Q: The target is the plant (rosid) Telomere-associated protein Rif1 N-terminal domain-containing protein: MKTLITSNTKLNKSLGYSSLLNYQEQCSNSPPSLHALAESSCSFLHLIIADVSDDDEEIAAQALKCLGFMIYHPSIVATIPGENAKMVLESLAKHIIATKMKSICNLGVWCISVQQIEASVLAAHSNSLLQAVVHALDNPIGSLSTTFEAMQVSSF

The starting design is a 63-residue minibinder: MRTFDEILEYLKRKFKDPEIQEEVSDFREFLDRAEKSGNPEDLAEELRAFLRKLGEVYQRKNR

Folding the sequences together gives this model.
């Protein structure tokens, strides 16, 4: 998974993220499995955050889905250092406002709505997160619904 | 940068969804109490609930 996600080719990155998403789903109902997943996945959180900025909609969307899973589960999010949690919230707020892709905006808002990031970090970013969600509510991105968008919003 | 009061007033004026109207009122009442207590953990939990509700409304409108 990590080796494929570090690849410069879309095919290898997409396979890496698909494998990670499947593994996350397999672990979702087992706290010991979630803890093991947290220990293995923290080492490449920076790669996931960077890929949210990818120009390819599929890669950015897959990265956001994986990120949402990591910040949703308390046992995983507790393993994220405070500086990295700050980077996550800053990236989410930035991309919700700046993206022209409906799927990325929808996934970004979903991440903000499900996150269990530590209270002091969340409170410190409260204003920017609220403004990002208000911006999304105010500026819906018009597009025809796609298989990616339908699949993405139903993932959890 | 907007203040929380400006954001909440904008939401109340712009969005007539009963869910948004209720959550804006609840969060405003909480902010009034939290200014007296100053507990960041209480702010975080109320913010999390508010963001979840706004996110749910967003997703319903943009499916």
């Amino acid at each position: 998974m990590k080796t494929l996600i570090t690849s410069n080719t879309k095919l290898n990155k997409s396979l890496g993220y698909s494998s990670l998403l499947n593994y996350q789903e397999q672990c979702s109902n087992s706290p010991p499995s979630l803890h093991a997943l947290a220990e293995s996945s923290c080492s490449f959180l920076h790669l996931i955050i960077a890929d949210v900025s990818d120009d390819d909609e599929e890669i950015a969307a897959q990265a956001l889905k994986c990120l949402g899973f990591m910040i949703y589960h308390p046992s995983i999010v507790a393993t994220i250092p405070g500086e990295n949690a700050k980077m996550v919230l800053e990236s989410l707020a930035k991309h919700i406002i700046a993206t022209k892709m409906k799927s990325i905006c929808n996934l970004g808002v979903w991440c903000i709505s499900v996150q269990q990031i530590e209270a002091s970090v969340l409170a410190a970013h409260s204003n920017s997160l609220l403004q990002a969600v208000v911006h999304a509510l105010d500026n819906p991105i018009g597009s025809l619904s796609t298989t990616f968008e339908a699949m993405q919003v139903s993932s959890f | 940068m907007r203040t929380f009061d400006e954001i909440l007033e904008y939401l109340k004026r712009k969005f007539k969804d009963p869910e948004i109207q209720e959550e804006v009122s609840d969060f405003r009442e909480f902010l009034d109490r939290a200014e007296k207590s100053g507990n960041p953990e209480d702010l975080a939990e109320e913010l999390r609930a508010f963001l979840r509700k706004l996110g749910e409304v967003y997703q319903r409108k943009n499916r």

How does it sit?

A: Every structure and outcome here is a prediction, with no binding measurements behind it. Residues numbered above 100 are the target's, and the rest are the binder's. Helix 1 runs along the target's N127, L130, V134 and D138. Helix 3 lays L47, L51 and L54 against a hydrophobic patch that includes L122, L130 and V133, flanked by hydrogen bonds from R48 and Y58.

Q: What does L11Y/R52N do?

A: It is predicted to impair binding severely. L11 in helix 1 rests on V134, while R52 in helix 3 only grazes S113 and Q116. Tyrosine may be too bulky beside V134, but the variant cannot be placed reliably, so its contacts are unknown.

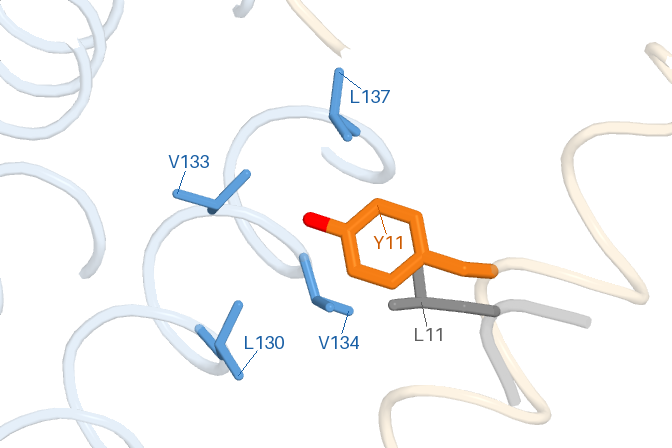
L11Y near target V134 and L137, with the old side chain gray, the new one orange and target residues blue. Dashes in these pictures mark polar contacts in a single prediction; the text follows the consensus of the predictions, so the two can differ.

Q: And I7V/Y10F/L43V?

A: This is expected to hurt. The shorter V7 hardly reaches L130 and Q131, F10 lacks the hydroxyl that bonded to D138, and V43 gives up a faint touch on A123. Any of these losses could contribute.

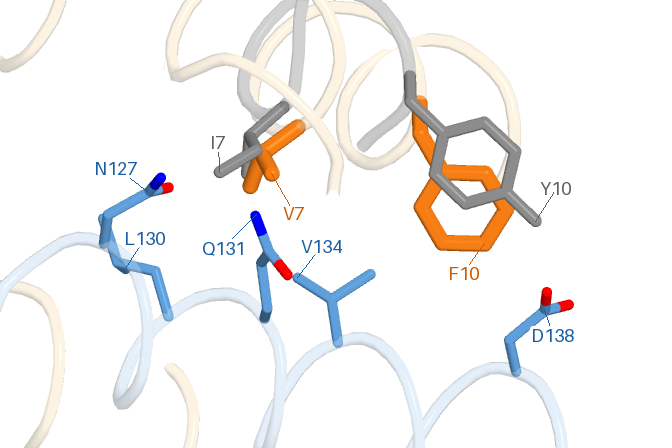
I7V and Y10F with target L130, Q131, V134 and D138.

Q: How does L51W/Q59V fare?

A: It is far inferior by the score, with no dependable binding position. L51 nestles among I112, L129 and L130, where tryptophan probably cannot fit. Valine also lacks the amide that Q59 offers the N106 backbone.

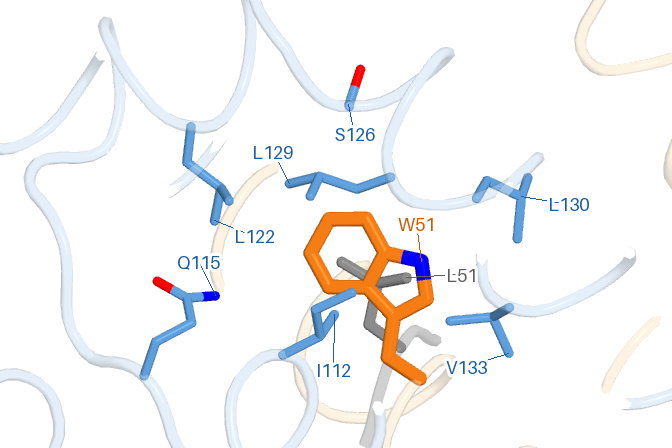
L51W among target I112, L129 and L130.

Q: What about Y10K/K14N?

A: Predicted binding is essentially unchanged. K10 forms a salt bridge with D138, while position 14 trades its own for a hydrogen bond, so the changes may offset each other. M1 and R2 let go of N127.

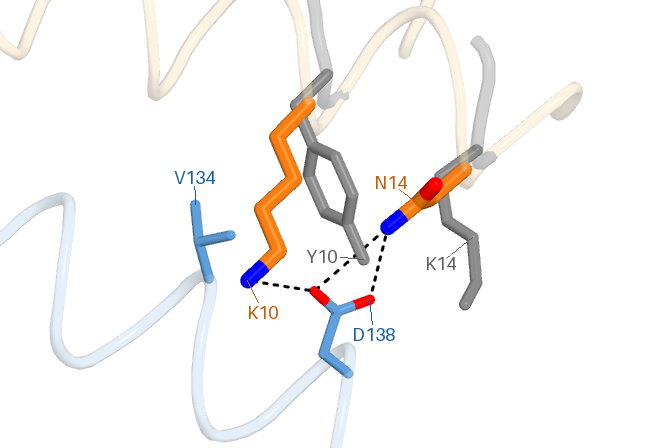
Y10K and K14N beside target V134 and D138.

Q: What comes of F4Y/N62S?

A: The variant is expected to be a weaker binder. Y4 gains a hydrogen bond to S126 but leaves N127, and S62 makes a backbone hydrogen bond to K102. Elsewhere R48 loses a bond to Q115, so the new bonds may not repay the losses.

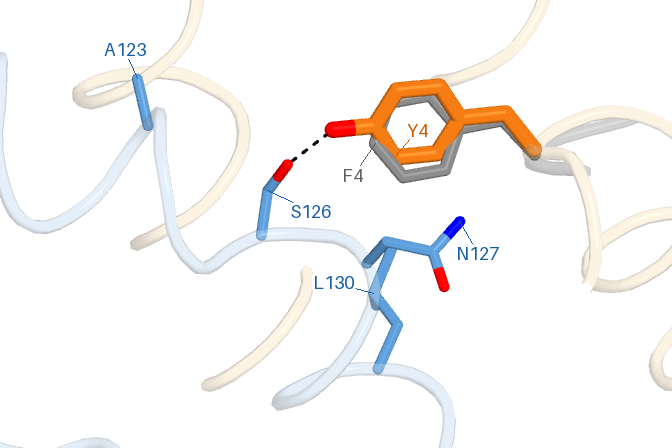
F4Y near target S126, N127 and L130.

Q: And L11Y/F15Y/Y58L?

A: These are expected to hurt badly, and no trustworthy complex emerges. Besides enlarging position 11, they add a hydroxyl where the loop residue F15 meets L137 and D138, and remove Y58's ring from between N106 and L137.

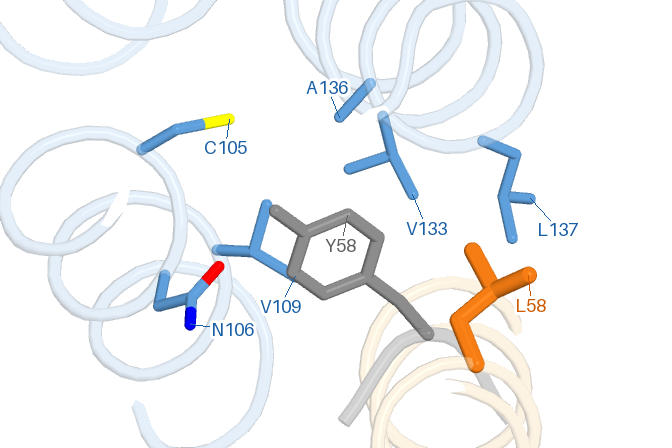
Y58L near target N106, V109 and L137, with the variant laid onto the earlier design's pose.

Q: What happens with E41V/F50Y/G55N?

A: Predicted binding is greatly impaired, and the placement is uncertain. In helix 3, E41 has no lasting partner, F50 leans on L130, and G55 skims V109 and S113. A hydroxyl by L130 or a side chain replacing glycine could disturb the fit.

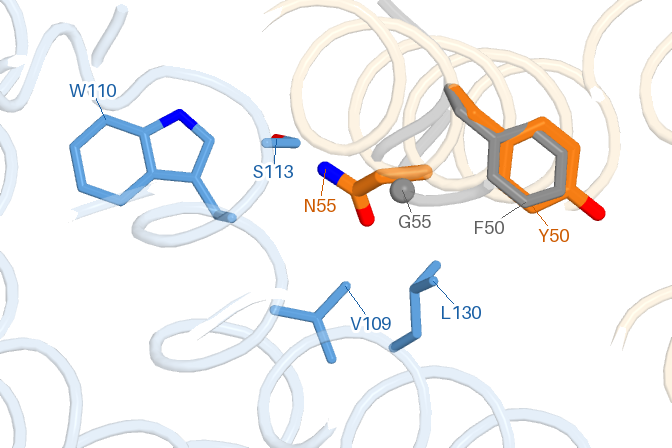
G55N and F50Y near target V109, S113 and L130, with the variant laid onto the earlier design's pose.

Q: How about V57E/Y58L?

A: It is expected to be a much weaker binder. Position 57 only brushes L137 either way. L58 keeps V109, A136 and L137 but loses C105 and N106, and Q59's bond to N106 goes too. That end of helix 3 probably loosens, despite added packing elsewhere.

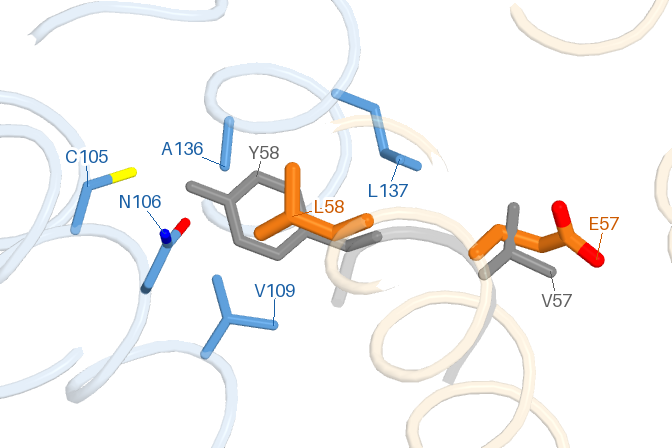
Y58L and V57E with target C105, N106, V109 and L137.

Q: And F50Y/L51K?

A: This variant is far inferior by the score and has no credible docked arrangement. Both original side chains touch L130, and burying lysine's charge in L51's hydrophobic pocket would likely be costly.

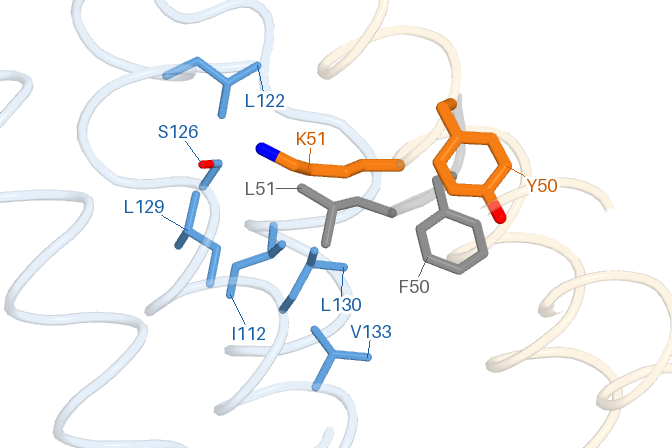
L51K and F50Y near target I112, L129 and L130, with the variant laid onto the earlier design's pose.

Q: What does L43R/L47F/Q59E do?

A: It is predicted to impair binding sharply. R43 gains hydrogen bonds to A123 and S126, and F47 reaches further, to I112 and L129. However, the binder shifts: E59 loses N106, and M1 and R2 slide from N127 to Q131. The larger side chains may push it out of register.

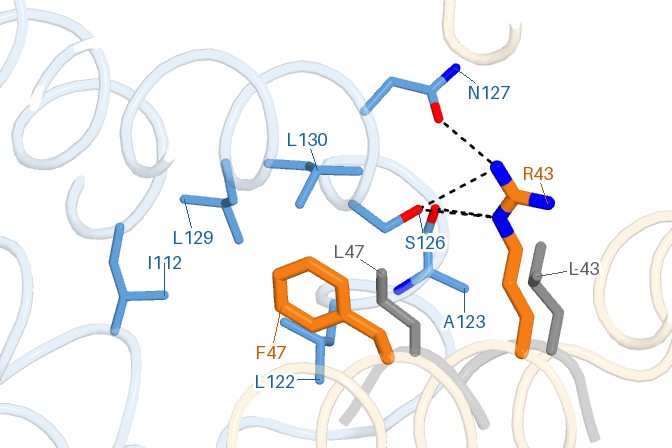
L47F and L43R with target I112, A123, S126 and L129.

Q: What about I7A/F15M/F50I?

A: The variant is inferior by the score. A7 and I50 fall away from the target, M15 keeps L137 but not D138, and L51 also loses L130. Leaving L130 less covered is a plausible cause.

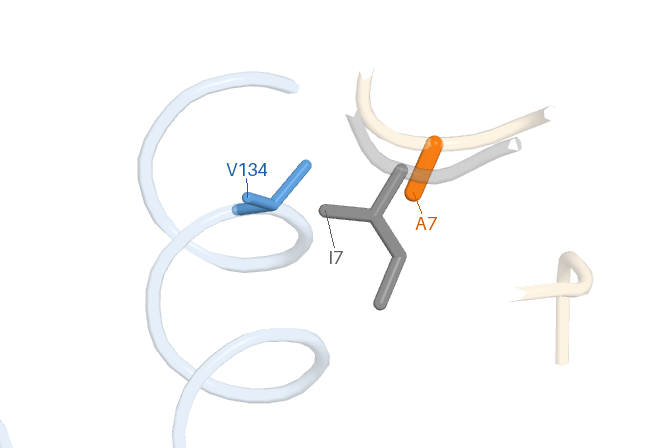
I7A and target V134, with the old binder laid onto the new pose.

Q: And L11V/L54I/N62S?

A: They are expected to hurt greatly. V11 still meets V134, I54 adds L137 to V133, and position 62 stays marginal, which explains little. The cost may be indirect, since R48 loosens from Q115 and Q116, and L51 leaves I112.

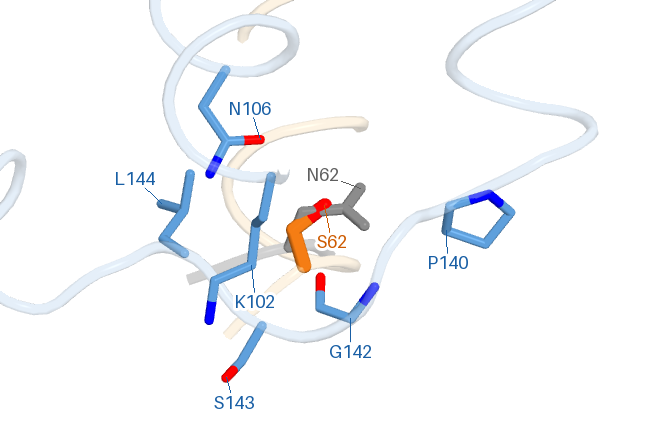
N62S near target K102, N106 and L144.

Q: How does L47Y/Y58F fare?

A: A much weaker binder is expected. Y47 keeps its neighbors and adds hydrogen bonds to the target backbone, while F58 loses C105 and the bond to N106. Either a polar group in the hydrophobic patch or the missing hydroxyl at 58 could be responsible.

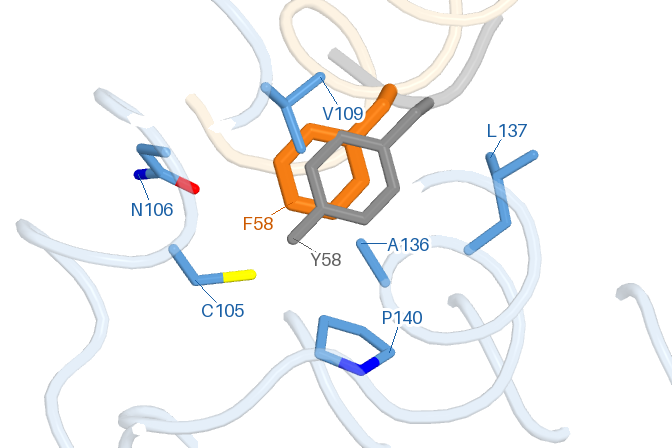
Y58F among target C105, N106, V109 and L137.

Q: What comes of F4L/E9D?

A: It is superior by the score and becomes the best design so far. L4 keeps N127 but releases S126 and L130, position 9 stays clear of the target, and L43 settles onto A123. These contacts don't clearly explain the gain.

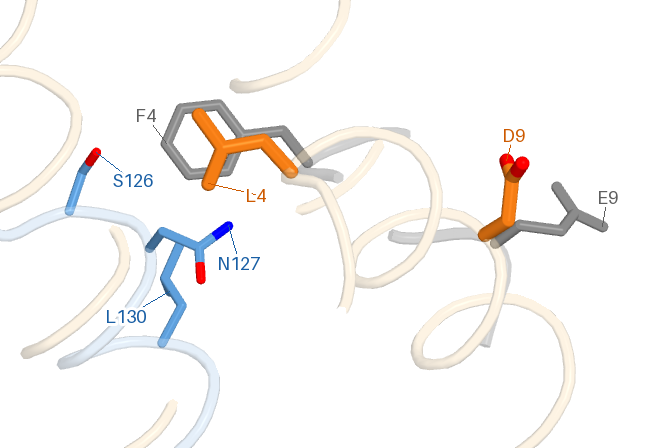
F4L and E9D with target S126, N127 and L130.

Q: On that design, what does L11M/K14R/D42E do?

A: It is predicted to improve binding and is carried forward. M11 holds V134, R14 keeps the salt bridge to D138, and position 42 remains off the interface. F15 gains V134, though L43 loses A123 and L47 loses L130. Flexible methionine may fit better than branched or aromatic side chains, but its share is not isolated.

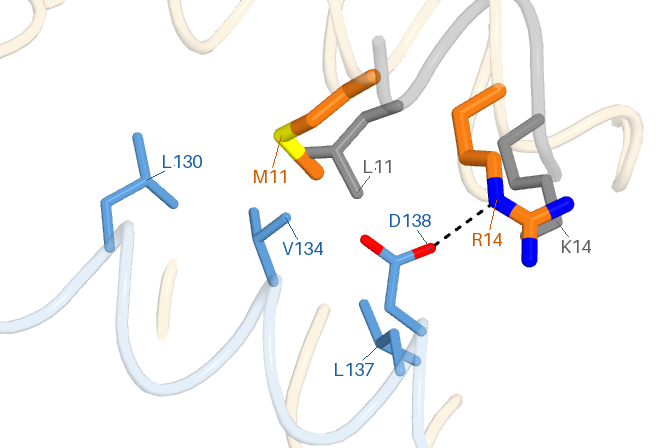
L11M and K14R beside target V134 and D138.

Q: And R48N/F50R?

A: Against the best design so far, this is expected to hurt. N48 still bonds to Q115 and the I117 backbone, but loses Q116 and the Q115 backbone. R50 abandons L130. Arginine's reach at 48 and a nonpolar ring at 50 may both matter.

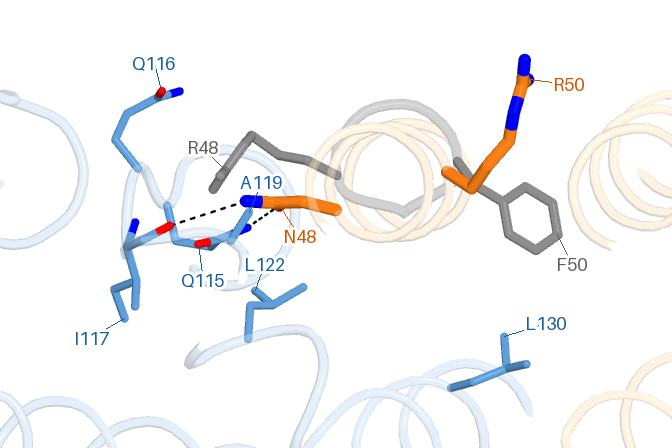
R48N and F50R near target Q115, Q116, I117 and L130.

Q: What about D5R/P40V?

A: This is expected to be a stronger binder, and both mutations stay. Position 5 has no stable partner before or after. V40, in helix 3, lies against A119 and S120, which proline did not engage, so added packing is the likelier explanation.

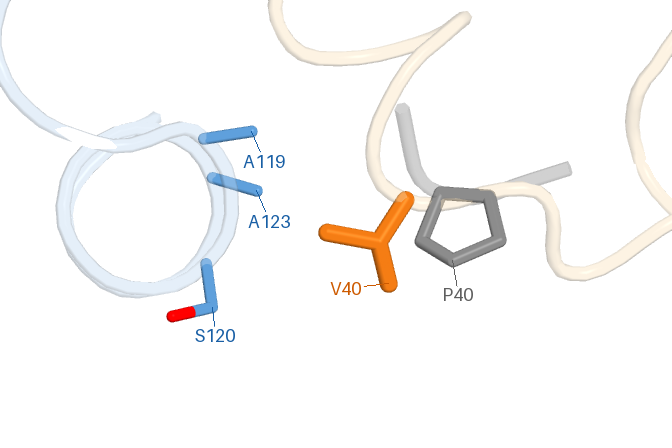
P40V near target A119, S120 and A123.

Q: How does I7V/Y58I/N62F compare?

A: It is inferior by the score to the best design so far. V7 keeps L130 and Q131, but I58 retains only L137, and F62 loses a backbone hydrogen bond to N106. Releasing N106 probably contributes.

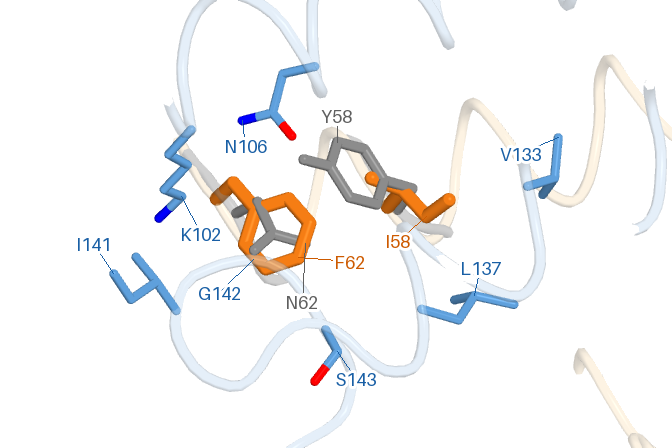
Y58I and N62F near target K102, N106 and L137, with the old binder laid onto the new pose.

Q: Which design is best overall?

A: The one carrying F4L/D5R/E9D/L11M/K14R/P40V/D42E, which is far superior to the start by the score and has a confidently modelled interface: MRTLREILDYMKRRFKDPEIQEEVSDFREFLDRAEKSGNVEELAEELRAFLRKLGEVYQRKNR

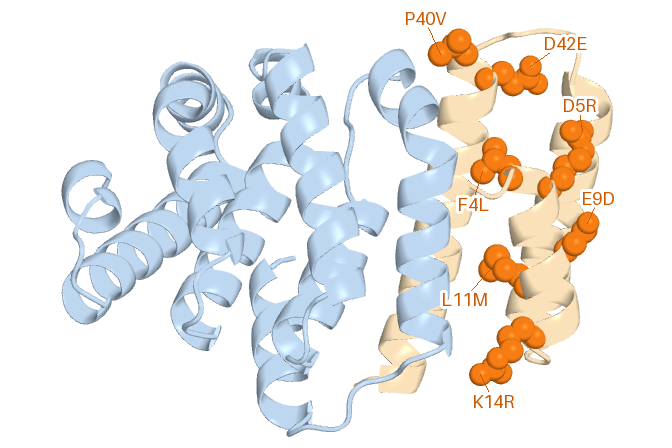
The final complex, with the target pale blue, the binder pale orange and side chains that differ from the start as orange spheres.

Q: What does this target want from a binder?

A: The predictions favor a hydrophobic center, with leucines at 47, 51 and 54 and phenylalanine at 50 covering the target's I112, L122, L129, L130 and V133. At its edges they favor arginine at 48 for the Q115–I117 loop, tyrosine at 58 for N106, and valine at 40 against A119 and S120. Along helix 1 and the loop after it, they favor L4, I7, M11 and F15 against the surface from N127 to L137, with a hydrogen-bond donor and a positive charge at 10 and 14 facing D138.

They disfavor bulkier or charged side chains in the center, tyrosine at 11, shortening I7, and replacing F50 or Y58. Extra hydrogen bonds do not guarantee better predicted binding. Because every variant combines mutations, each preference for a single position remains an inference.